# Shaping a minibinder against a thioesterase superfamily protein

Our target is a thioesterase superfamily protein from a Euryarchaeota archaeon.

Target sequence: MRLDHDLVSSVLKTDGFLRSFKLLGSTIKHDSVQIVIELTDNLLRVGSIMNGGAIATIIDFAGGLAVMNDESVLNEVTTNLSIQYISPVSKGPVTVDAKVLKRGKTISFVQIDIHDADHVLCATALGTWFIFR

Starting binder: QLAAAQDLLARLERMFEFMRSQGAFRDAEEEEDHEDILRVARRKLDKIAEEAEDDEDAEDRGAAAAAFLFGFLRQAQRNLEDILRRYREEQQ

Co-folded model of the target and the binder:
Amino acid sequence: MRLDHDLVSSVLKTDGFLRSFKLLGSTIKHDSVQIVIELTDNLLRVGSIMNGGAIATIIDFAGGLAVMNDESVLNEVTTNLSIQYISPVSKGPVTVDAKVLKRGKTISFVQIDIHDADHVLCATALGTWFIFR
Amino acid sequence: QLAAAQDLLARLERMFEFMRSQGAFRDAEEEEDHEDILRVARRKLDKIAEEAEDDEDAEDRGAAAAAFLFGFLRQAQRNLEDILRRYREEQQ
């Protein structure tokens, strides 16, 4: 699929699980996707920091987008995510950067980084996706 | 693939207009979000149809994109049906 900001916004809004994330912007390049989201109250856990599950969710979404931004890809499914939670996310907006490391025939490799409003690296992930062509 | 997605989109556009006429959406933001979703899908499907007329390779790539959009529209359909169900329950 060839992605752009409008489609990314619509996919996020249409997904019953993801539509609570408020998209502030996105930048789509051939092998990378950046999305910027608002850190809204519904994403926080006790202690007023971003829920680790919410972090994992937006990482998975961004990685899937980066993989899906390929006209030869019909679909993708996540096969592995390894996430390092480095610092709490307490200030929005939150920046999610997904960079494709390798587009394999059946597996793609993506690195995903999370930065807070102060540009602090708060999480980093490596993931793999199975590709349906 | 393309025809199936186009047919589904046409049905959802009619369903949306009916729901708008009934005041089924919670607020202007909910209504606008669903209108935008359908408008984006329309724009993408029209472009796929236009490109498919040019060559066979574009038609194959268009089939993949149409299949993706069909799945996307099926989820949009479920979302609209849920909103309509909520509205009907509130009218009781």
């Amino acid at each position: 699929m060839r992605l752009d900001h409008d489609l990314v916004s619509s996919v996020l809004k249409t997904d019953g699980f993801l539509r609570s994330f408020k998209l502030l912007g996105s930048t789509i390049k051939h092998d990378s996707v950046q999305i910027v989201i608002e850190l809204t109250d519904n994403l926080l856990r006790v202690g007023s920091i971003m829920n680790g599950g919410a972090i994992a969710t937006i990482i998975d979404f961004a990685g899937g987008l980066a993989v899906m931004n390929d006209e030869s890809v019909l679909n993708e499914v996540t096969t592995n995510l390894s996430i390092q939670y480095i610092s709490p996310v307490s200030k929005g907006p939150v920046t999610v950067d997904a960079k494709v490391l390798k587009r394999g025939k059946t597996i793609s490799f993506v690195q995903i980084d999370i930065h807070d409003a102060d540009h602090v690296l708060c999480a980093t992930a490596l993931g793999t996706w199975f590709i349906f062509r | 693939q393309l025809a199936a997605a186009q047919d589904l989109l046409a049905r959802l556009e009619r369903m949306f207009e009916f729901m708008r006429s009934q005041g089924a959406f919670r607020d202007a933001e909910e209504e606008e979000d669903h209108e935008d979703i359908l408008r984006v899908a329309r724009r993408k499907l029209d472009k796929i149809a236009e490109e498919a007329e040019d060559d066979e390779d574009a038609e194959d790539r268009g089939a993949a994109a149409a299949a993706f959009l069909f799945g996307f529209l099926r989820q949009a359909q479920r979302n609209l049906e849920d909103i309509l169900r909520r509205y009907r329950e509130e009218q009781q």

All structures and binding effects here are computed, and it would take experiments to confirm them.

## Step 1: Ala65→Phe/Leu69→Trp

We begin with Ala65→Phe/Leu69→Trp in the binder's third helix, which is predicted to impair binding. Originally, Leu69 rests against the target's Met1, while Ala65 only grazes it. With two large rings here, the binder has no reliable modelled placement, perhaps for lack of room. The starting sequence remains our working design.

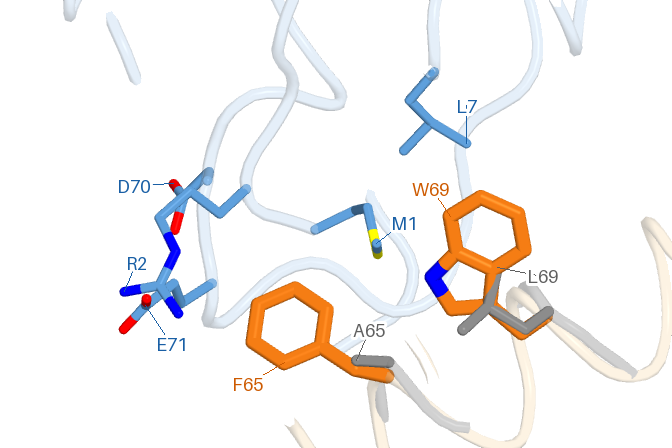
Ala65→Phe/Leu69→Trp is overlaid on the earlier pose near target Met1, Leu7 and Glu71, with old side chains gray, new ones orange and target residues blue. In every panel, a dashed line is a polar contact in that particular model; some don't hold up in repeat predictions, and the text doesn't count them.

## Step 2: Ala64→Arg

Ala64→Arg, on the same helix, is predicted to improve binding. Alanine hardly reaches the target's Glu71 and Leu74. Arginine hydrogen-bonds to the backbone of Glu71 and lies against target Ser72 and Leu74, so its length and polar tip seem to bridge a gap. We keep it.

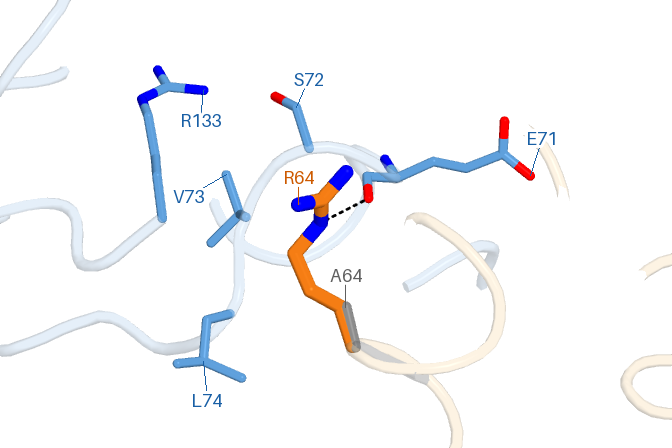
Ala64→Arg appears beside target Glu71, Ser72, Val73 and Leu74.

## Step 3: Lys44→Thr/Phe72→Leu

With Lys44→Thr/Phe72→Leu, the design is predicted to bind much better. In helix 2, Thr44 gives up lysine's salt bridge to target Asp4 and most of its contact with Met1 and Leu7. In helix 3, Leu72 covers target Ser10, Val11 and Thr14, as phenylalanine did.

Meanwhile, binder Ala65 settles against target Met1, and binder Phe68 leaves target Leu7. Smaller side chains may let the helices seat better, though we cannot credit either replacement alone. Both go forward.

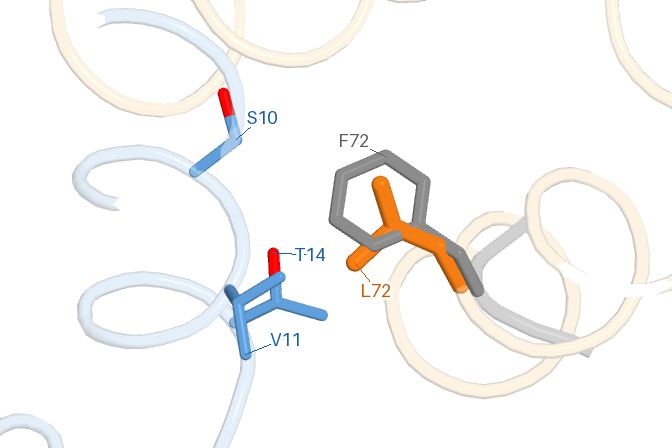
Phe72→Leu faces target Ser10, Val11 and Thr14.

## Step 4: Arg64→Gln/Asn79→Gln

Next, Arg64→Gln/Asn79→Gln is predicted to be very harmful. In the working design, these helix 3 residues hydrogen-bond to the target backbone at Glu71 and Thr14, respectively. Such bonds depend on exact reach, which both replacements alter. That may be why no dependable complex emerges, and we drop the pair.

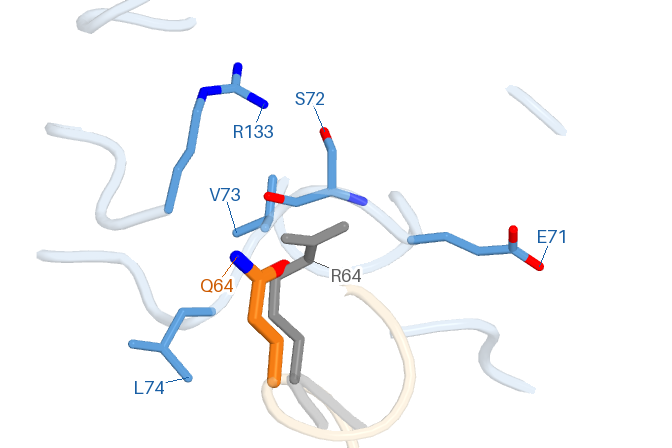
Arg64→Gln is shown with target Glu71, Ser72 and Leu74.

## Step 5: Arg61→His/Phe68→Leu

Arg61→His/Phe68→Leu is predicted to impair binding severely. On helix 3, Arg61 forms a salt bridge with target Glu71, and Phe68 nestles among target Met1, Val11 and Met68. The variant's position is uncertain, but a shorter, mostly neutral histidine could lose the bridge, and leucine could underfill the hydrophobic patch. Neither stays.

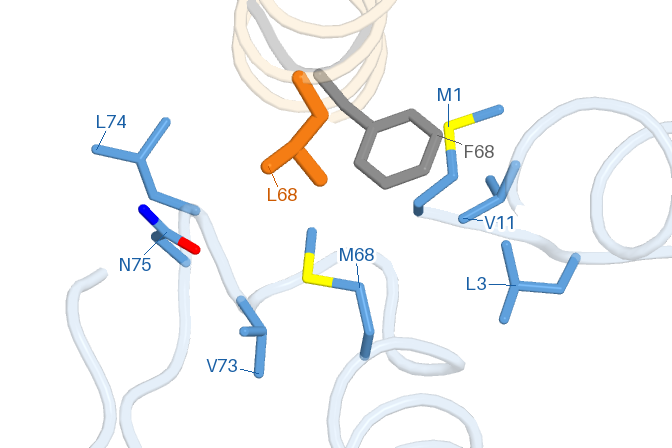
Phe68→Leu is superimposed on the earlier pose, among target Met1, Val11 and Met68.

## Step 6: Lys47→Ile/Ala67→Arg

The Lys47→Ile/Ala67→Arg variant is predicted to bind far worse, so we leave it. Beforehand, Lys47 in helix 2 sits near the target's likewise positive Arg2, and Ala67 in helix 3 just brushes target Leu74. Removing a repulsion sounds useful, and without a trustworthy model of the new complex, the contacts leave this loss unexplained.

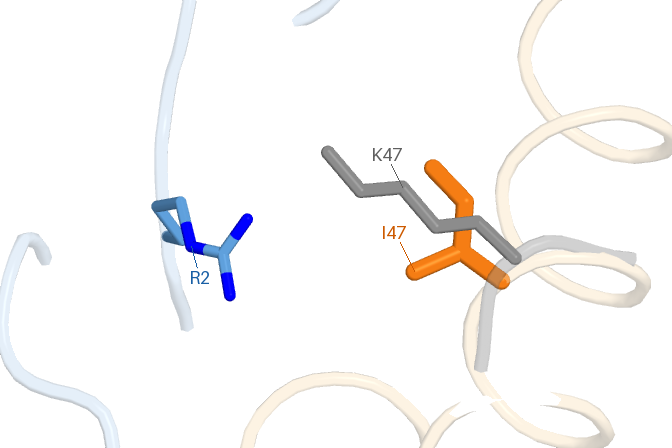
Lys47→Ile is laid onto the earlier pose beside target Arg2.

## Step 7: Lys47→Ala/Gly71→Arg

Lys47→Ala/Gly71→Arg is predicted to be helpful. Ala47 removes the positive charge near target Arg2 and makes no lasting contact. In helix 3, where glycine had no stable partner, Arg71 hydrogen-bonds to the backbone of target Leu74 and leans on Asn75. Binder Arg43 also gains a salt bridge to target Asp4 and packing against Asp6. Any of these could contribute, and both replacements join the working design.

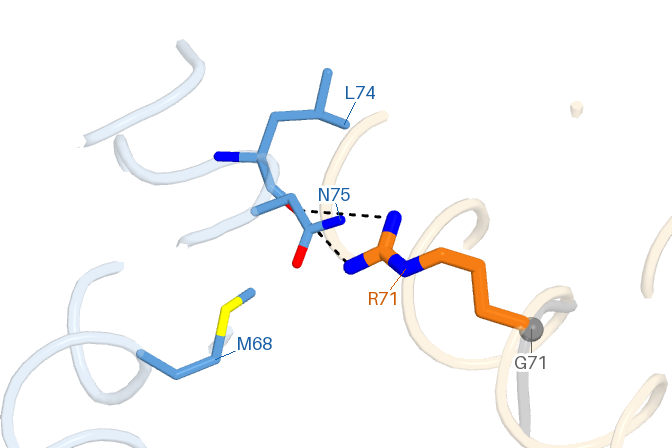
Gly71→Arg is drawn with target Met68, Leu74 and Asn75.

## Step 8: Arg11→Glu/Ala47→Arg

Arg11→Glu/Ala47→Arg is predicted to be harmless, with no clear gain. Position 11, in helix 1, has no persistent target contact either way. Arg47 restores a positive charge near target Arg2, and binder Arg43 loses its bridge to target Asp4. Those features therefore seem minor, which points tentatively to Arg71 for the previous gain. We retain Arg11 and Ala47.

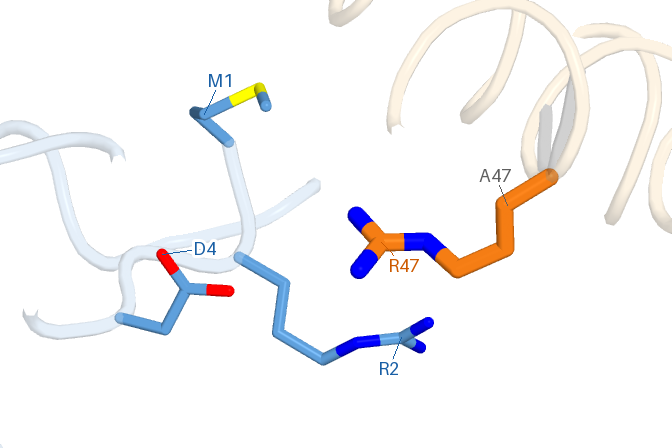
Ala47→Arg appears near target Met1, Arg2 and Asp4.

## Step 9: Ala65→Ser/Arg71→Met

After Ala65→Ser/Arg71→Met, the design is predicted to bind worse. Ser65 preserves alanine's contact with target Met1. Met71, however, loses the backbone hydrogen bond and only skims target Leu74 and Asn75, while binder Leu72 loses contact with target Ser10. This suggests that length without a hydrogen-bond donor is insufficient at 71, although serine may share the blame. We keep neither.

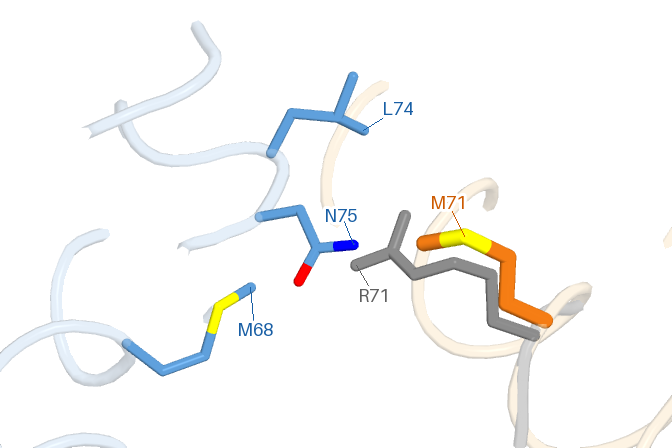
Arg71→Met sits beside target Met68, Leu74 and Asn75.

## Step 10: Arg43→Leu/Leu72→Glu

Arg43→Leu/Leu72→Glu is predicted to impair binding sharply, and is discarded. No convincing bound arrangement emerges, so we reason from the old contacts. Leucine cannot reproduce Arg43's salt bridges from helix 2 to target Asp4 and Asp6. Glutamate at 72 would probably bury a charge against the uncharged target residues Ser10, Val11 and Thr14.

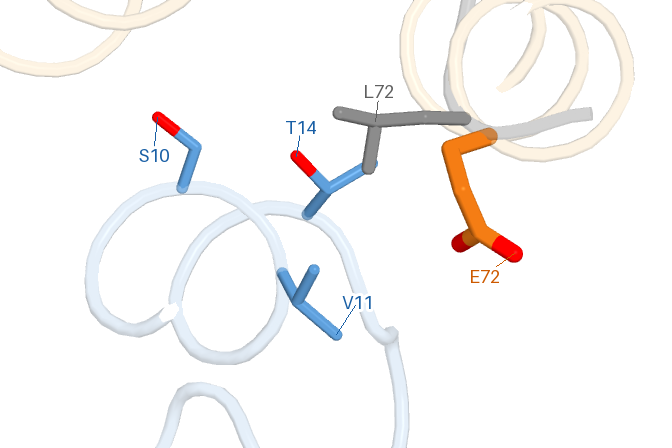
Leu72→Glu is overlaid on the earlier pose against target Ser10, Val11 and Thr14.

## Step 11: Asp54→Ala/Asp57→Gly

With Asp54→Ala/Asp57→Gly, the design is predicted to bind about equally well. These positions lie near the turn between helices 2 and 3, and neither engages the target consistently before or after, which probably explains the tolerance. The aspartates stay.

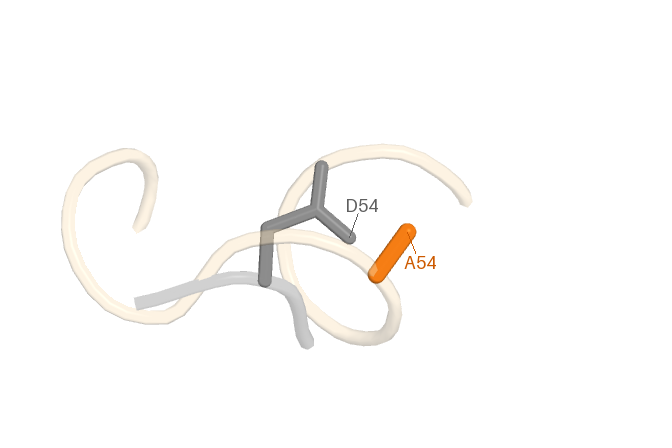
Asp54→Ala is shown with no target residue close enough to draw.

## Step 12: Ile37→Arg/Thr44→Val

In helix 2, Ile37→Arg/Thr44→Val is predicted to be highly harmful. Ile37 normally fits against target Ser10, Lys13 and Thr14, while Thr44 lightly meets target Met1 and Leu7. The variant cannot be placed with confidence. Since valine resembles threonine in shape, the likelier cause is a long, positive arginine beside target Lys13. We revert both.

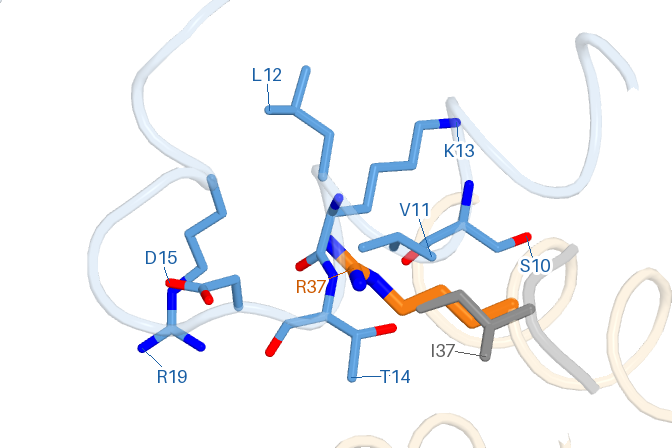
Ile37→Arg is set onto the earlier pose near target Ser10, Lys13 and Thr14.

## Step 13: Arg64→Phe/Asn79→Gln

Arg64→Phe/Asn79→Gln is predicted to bind much worse than the working design, which stands. The new geometry is unresolved, but phenylalanine cannot donate arginine's hydrogen bond to the backbone of target Glu71. Binder Asn79, by now bonded to target Arg19 as well as the Thr14 backbone, is also lost. Step 4 shares Asn79→Gln, so that replacement could explain both results, but it has not been isolated.

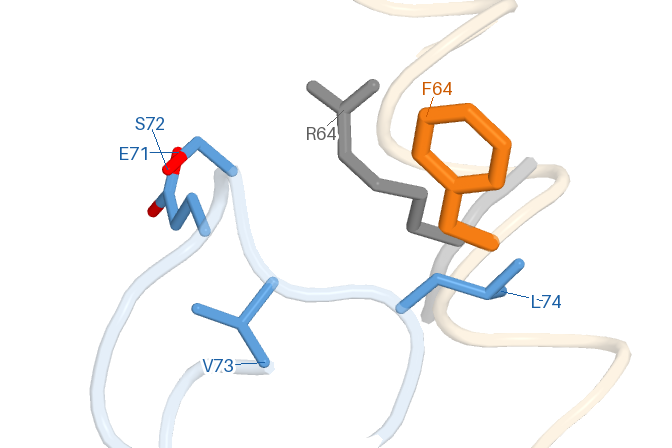
Arg64→Phe is pictured with target Glu71, Ser72, Val73 and Leu74.

## Step 14: Ile37→Met/Phe68→Leu

Ile37→Met/Phe68→Leu is predicted to impair binding greatly. Ile37 had rested on target Ser10, Lys13 and Thr14, and Phe68 on target Met1, Val11 and Met68; now the binder finds no clear seat. Both replacements are hydrophobic, so shape apparently matters too. Phe68→Leu, shared with step 5, is a suspect, and we carry neither forward.

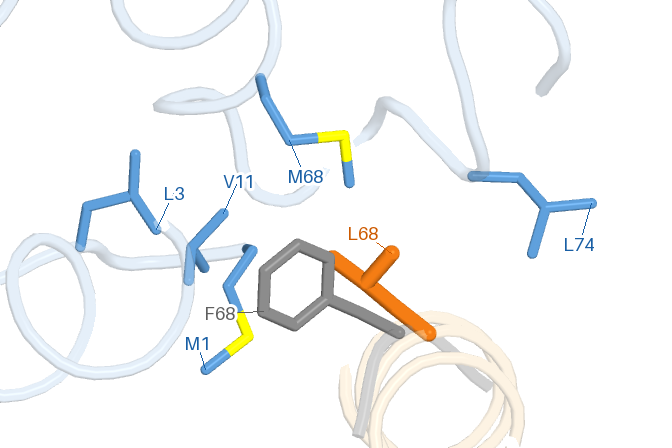
Phe68→Leu is mapped onto the earlier pose beside target Met1, Leu3, Val11 and Met68.

## Step 15: Thr44→Leu/Arg71→Tyr

The pair Thr44→Leu/Arg71→Tyr is predicted to be very harmful, and we set it aside. Its contacts cannot be read reliably. Leucine may crowd target Met1 and Leu7, which threonine only grazed, and a rigid tyrosine may miss arginine's hydrogen bond to the backbone of target Leu74.

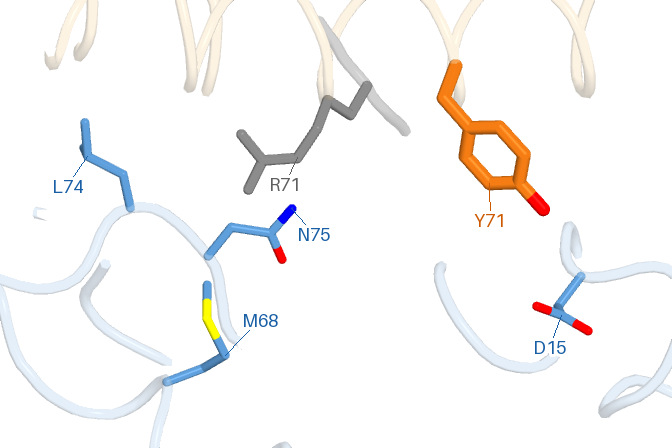
Arg71→Tyr appears with target Asp15, Met68, Leu74 and Asn75.

## Step 16: Phe68→Asn/Asn79→Trp

Given Phe68→Asn/Asn79→Trp, the design is predicted to bind far worse, with no well-defined complex. A small, polar asparagine probably covers target Met1, Val11 and Met68 poorly, while bulky tryptophan is unlikely to preserve Asn79's hydrogen bonds to target Thr14 and Arg19. The working design is unchanged.

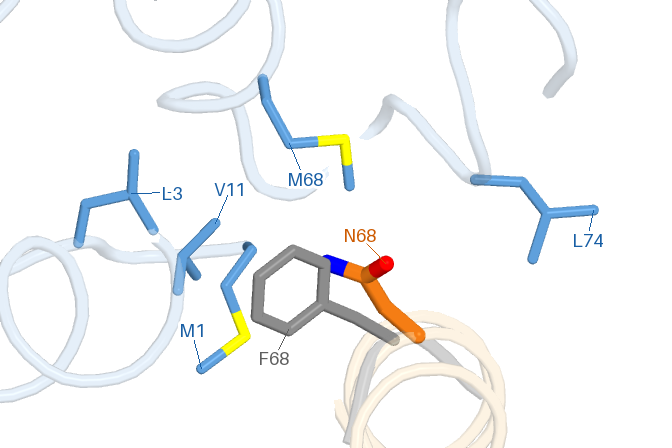
Phe68→Asn is superimposed on the earlier pose near target Met1, Val11 and Met68.

## Step 17: Glu51→Arg/Arg61→Tyr

Glu51→Arg/Arg61→Tyr is predicted to impair binding heavily. In helix 2, Arg51 turns a salt bridge with target Arg2 into a meeting of positive charges. Tyr61 touches target Met1, Arg2 and Glu71 but forfeits the salt bridge to Glu71, and binder Phe68 regains contact with target Leu7. The added packing apparently cannot repay the lost charge pairing, so we decline both.

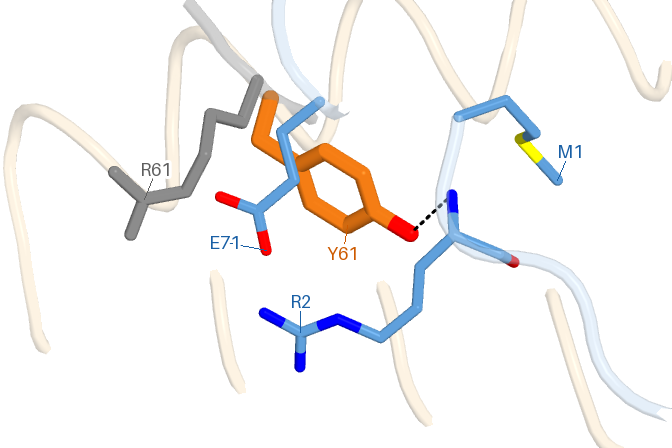
Arg61→Tyr is drawn among target Met1, Arg2 and Glu71.

## Step 18: Ile37→His/Phe68→Tyr

Ile37→His/Phe68→Tyr is predicted to be strongly harmful, and is not kept. The binder's placement becomes doubtful, leaving us to infer the cause. A flat, polar histidine may fit target Ser10, Lys13 and Thr14 less well than isoleucine. Tyrosine's hydroxyl may lack a partner where phenylalanine met target Met1, Val11 and Met68.

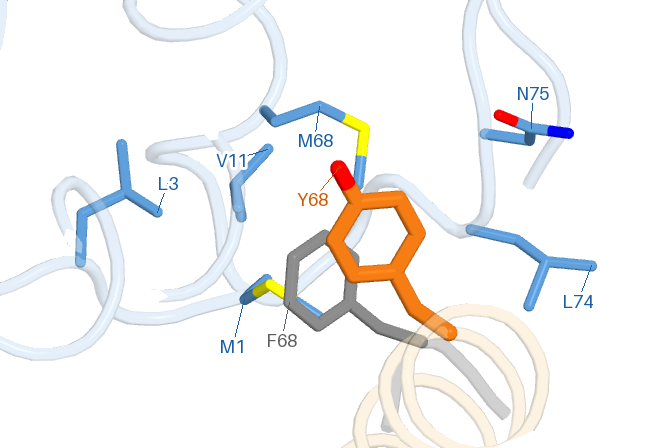
Phe68→Tyr is shown with target Met1, Val11, Met68 and Leu74.

## The resulting design: Lys44→Thr/Lys47→Ala/Ala64→Arg/Gly71→Arg/Phe72→Leu

The best design combines steps 2, 3 and 7. It is predicted to bind far better than the start, and its interface is modelled with confidence.

Final binder: QLAAAQDLLARLERMFEFMRSQGAFRDAEEEEDHEDILRVARRTLDAIAEEAEDDEDAEDRGARAAAFLFRLLRQAQRNLEDILRRYREEQQ

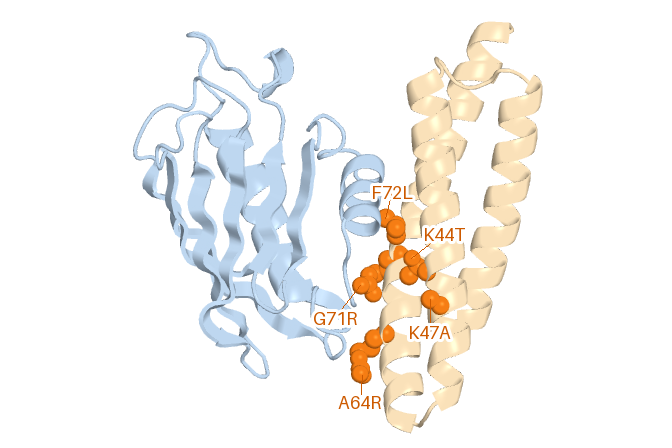
The whole final complex shows the target in pale blue and the binder in pale orange, with side chains that differ from the start as orange spheres.

## What this target wants

The predictions favor a closely fitted hydrophobic center. Binder Phe68 covers target Met1, Val11 and Met68, while binder Ile37, Val40 and Leu72 line the target helix from Asp6 to Thr14. Small binder residues, Thr44 and Ala65, appear to suit the space beside target Met1.

Around that center, they favor complementary charges: binder Asp33 with target Lys13, Arg43 with target Asp4 and Asp6, Glu51 with target Arg2, and Arg61 with target Glu71. They also favor donors that reach the target backbone, namely binder Arg64, Arg71 and Asn79, with binder Gln75 resting on target Thr14. Only Arg64 is tested alone, so the other preferences rest on paired replacements or modelled contacts.

The same predictions argue against adding bulk at binder positions 65 and 69 together, reshaping or adding polarity at 37 and 68, placing a charge at 72, and trading salt bridges or backbone hydrogen bonds for packing alone.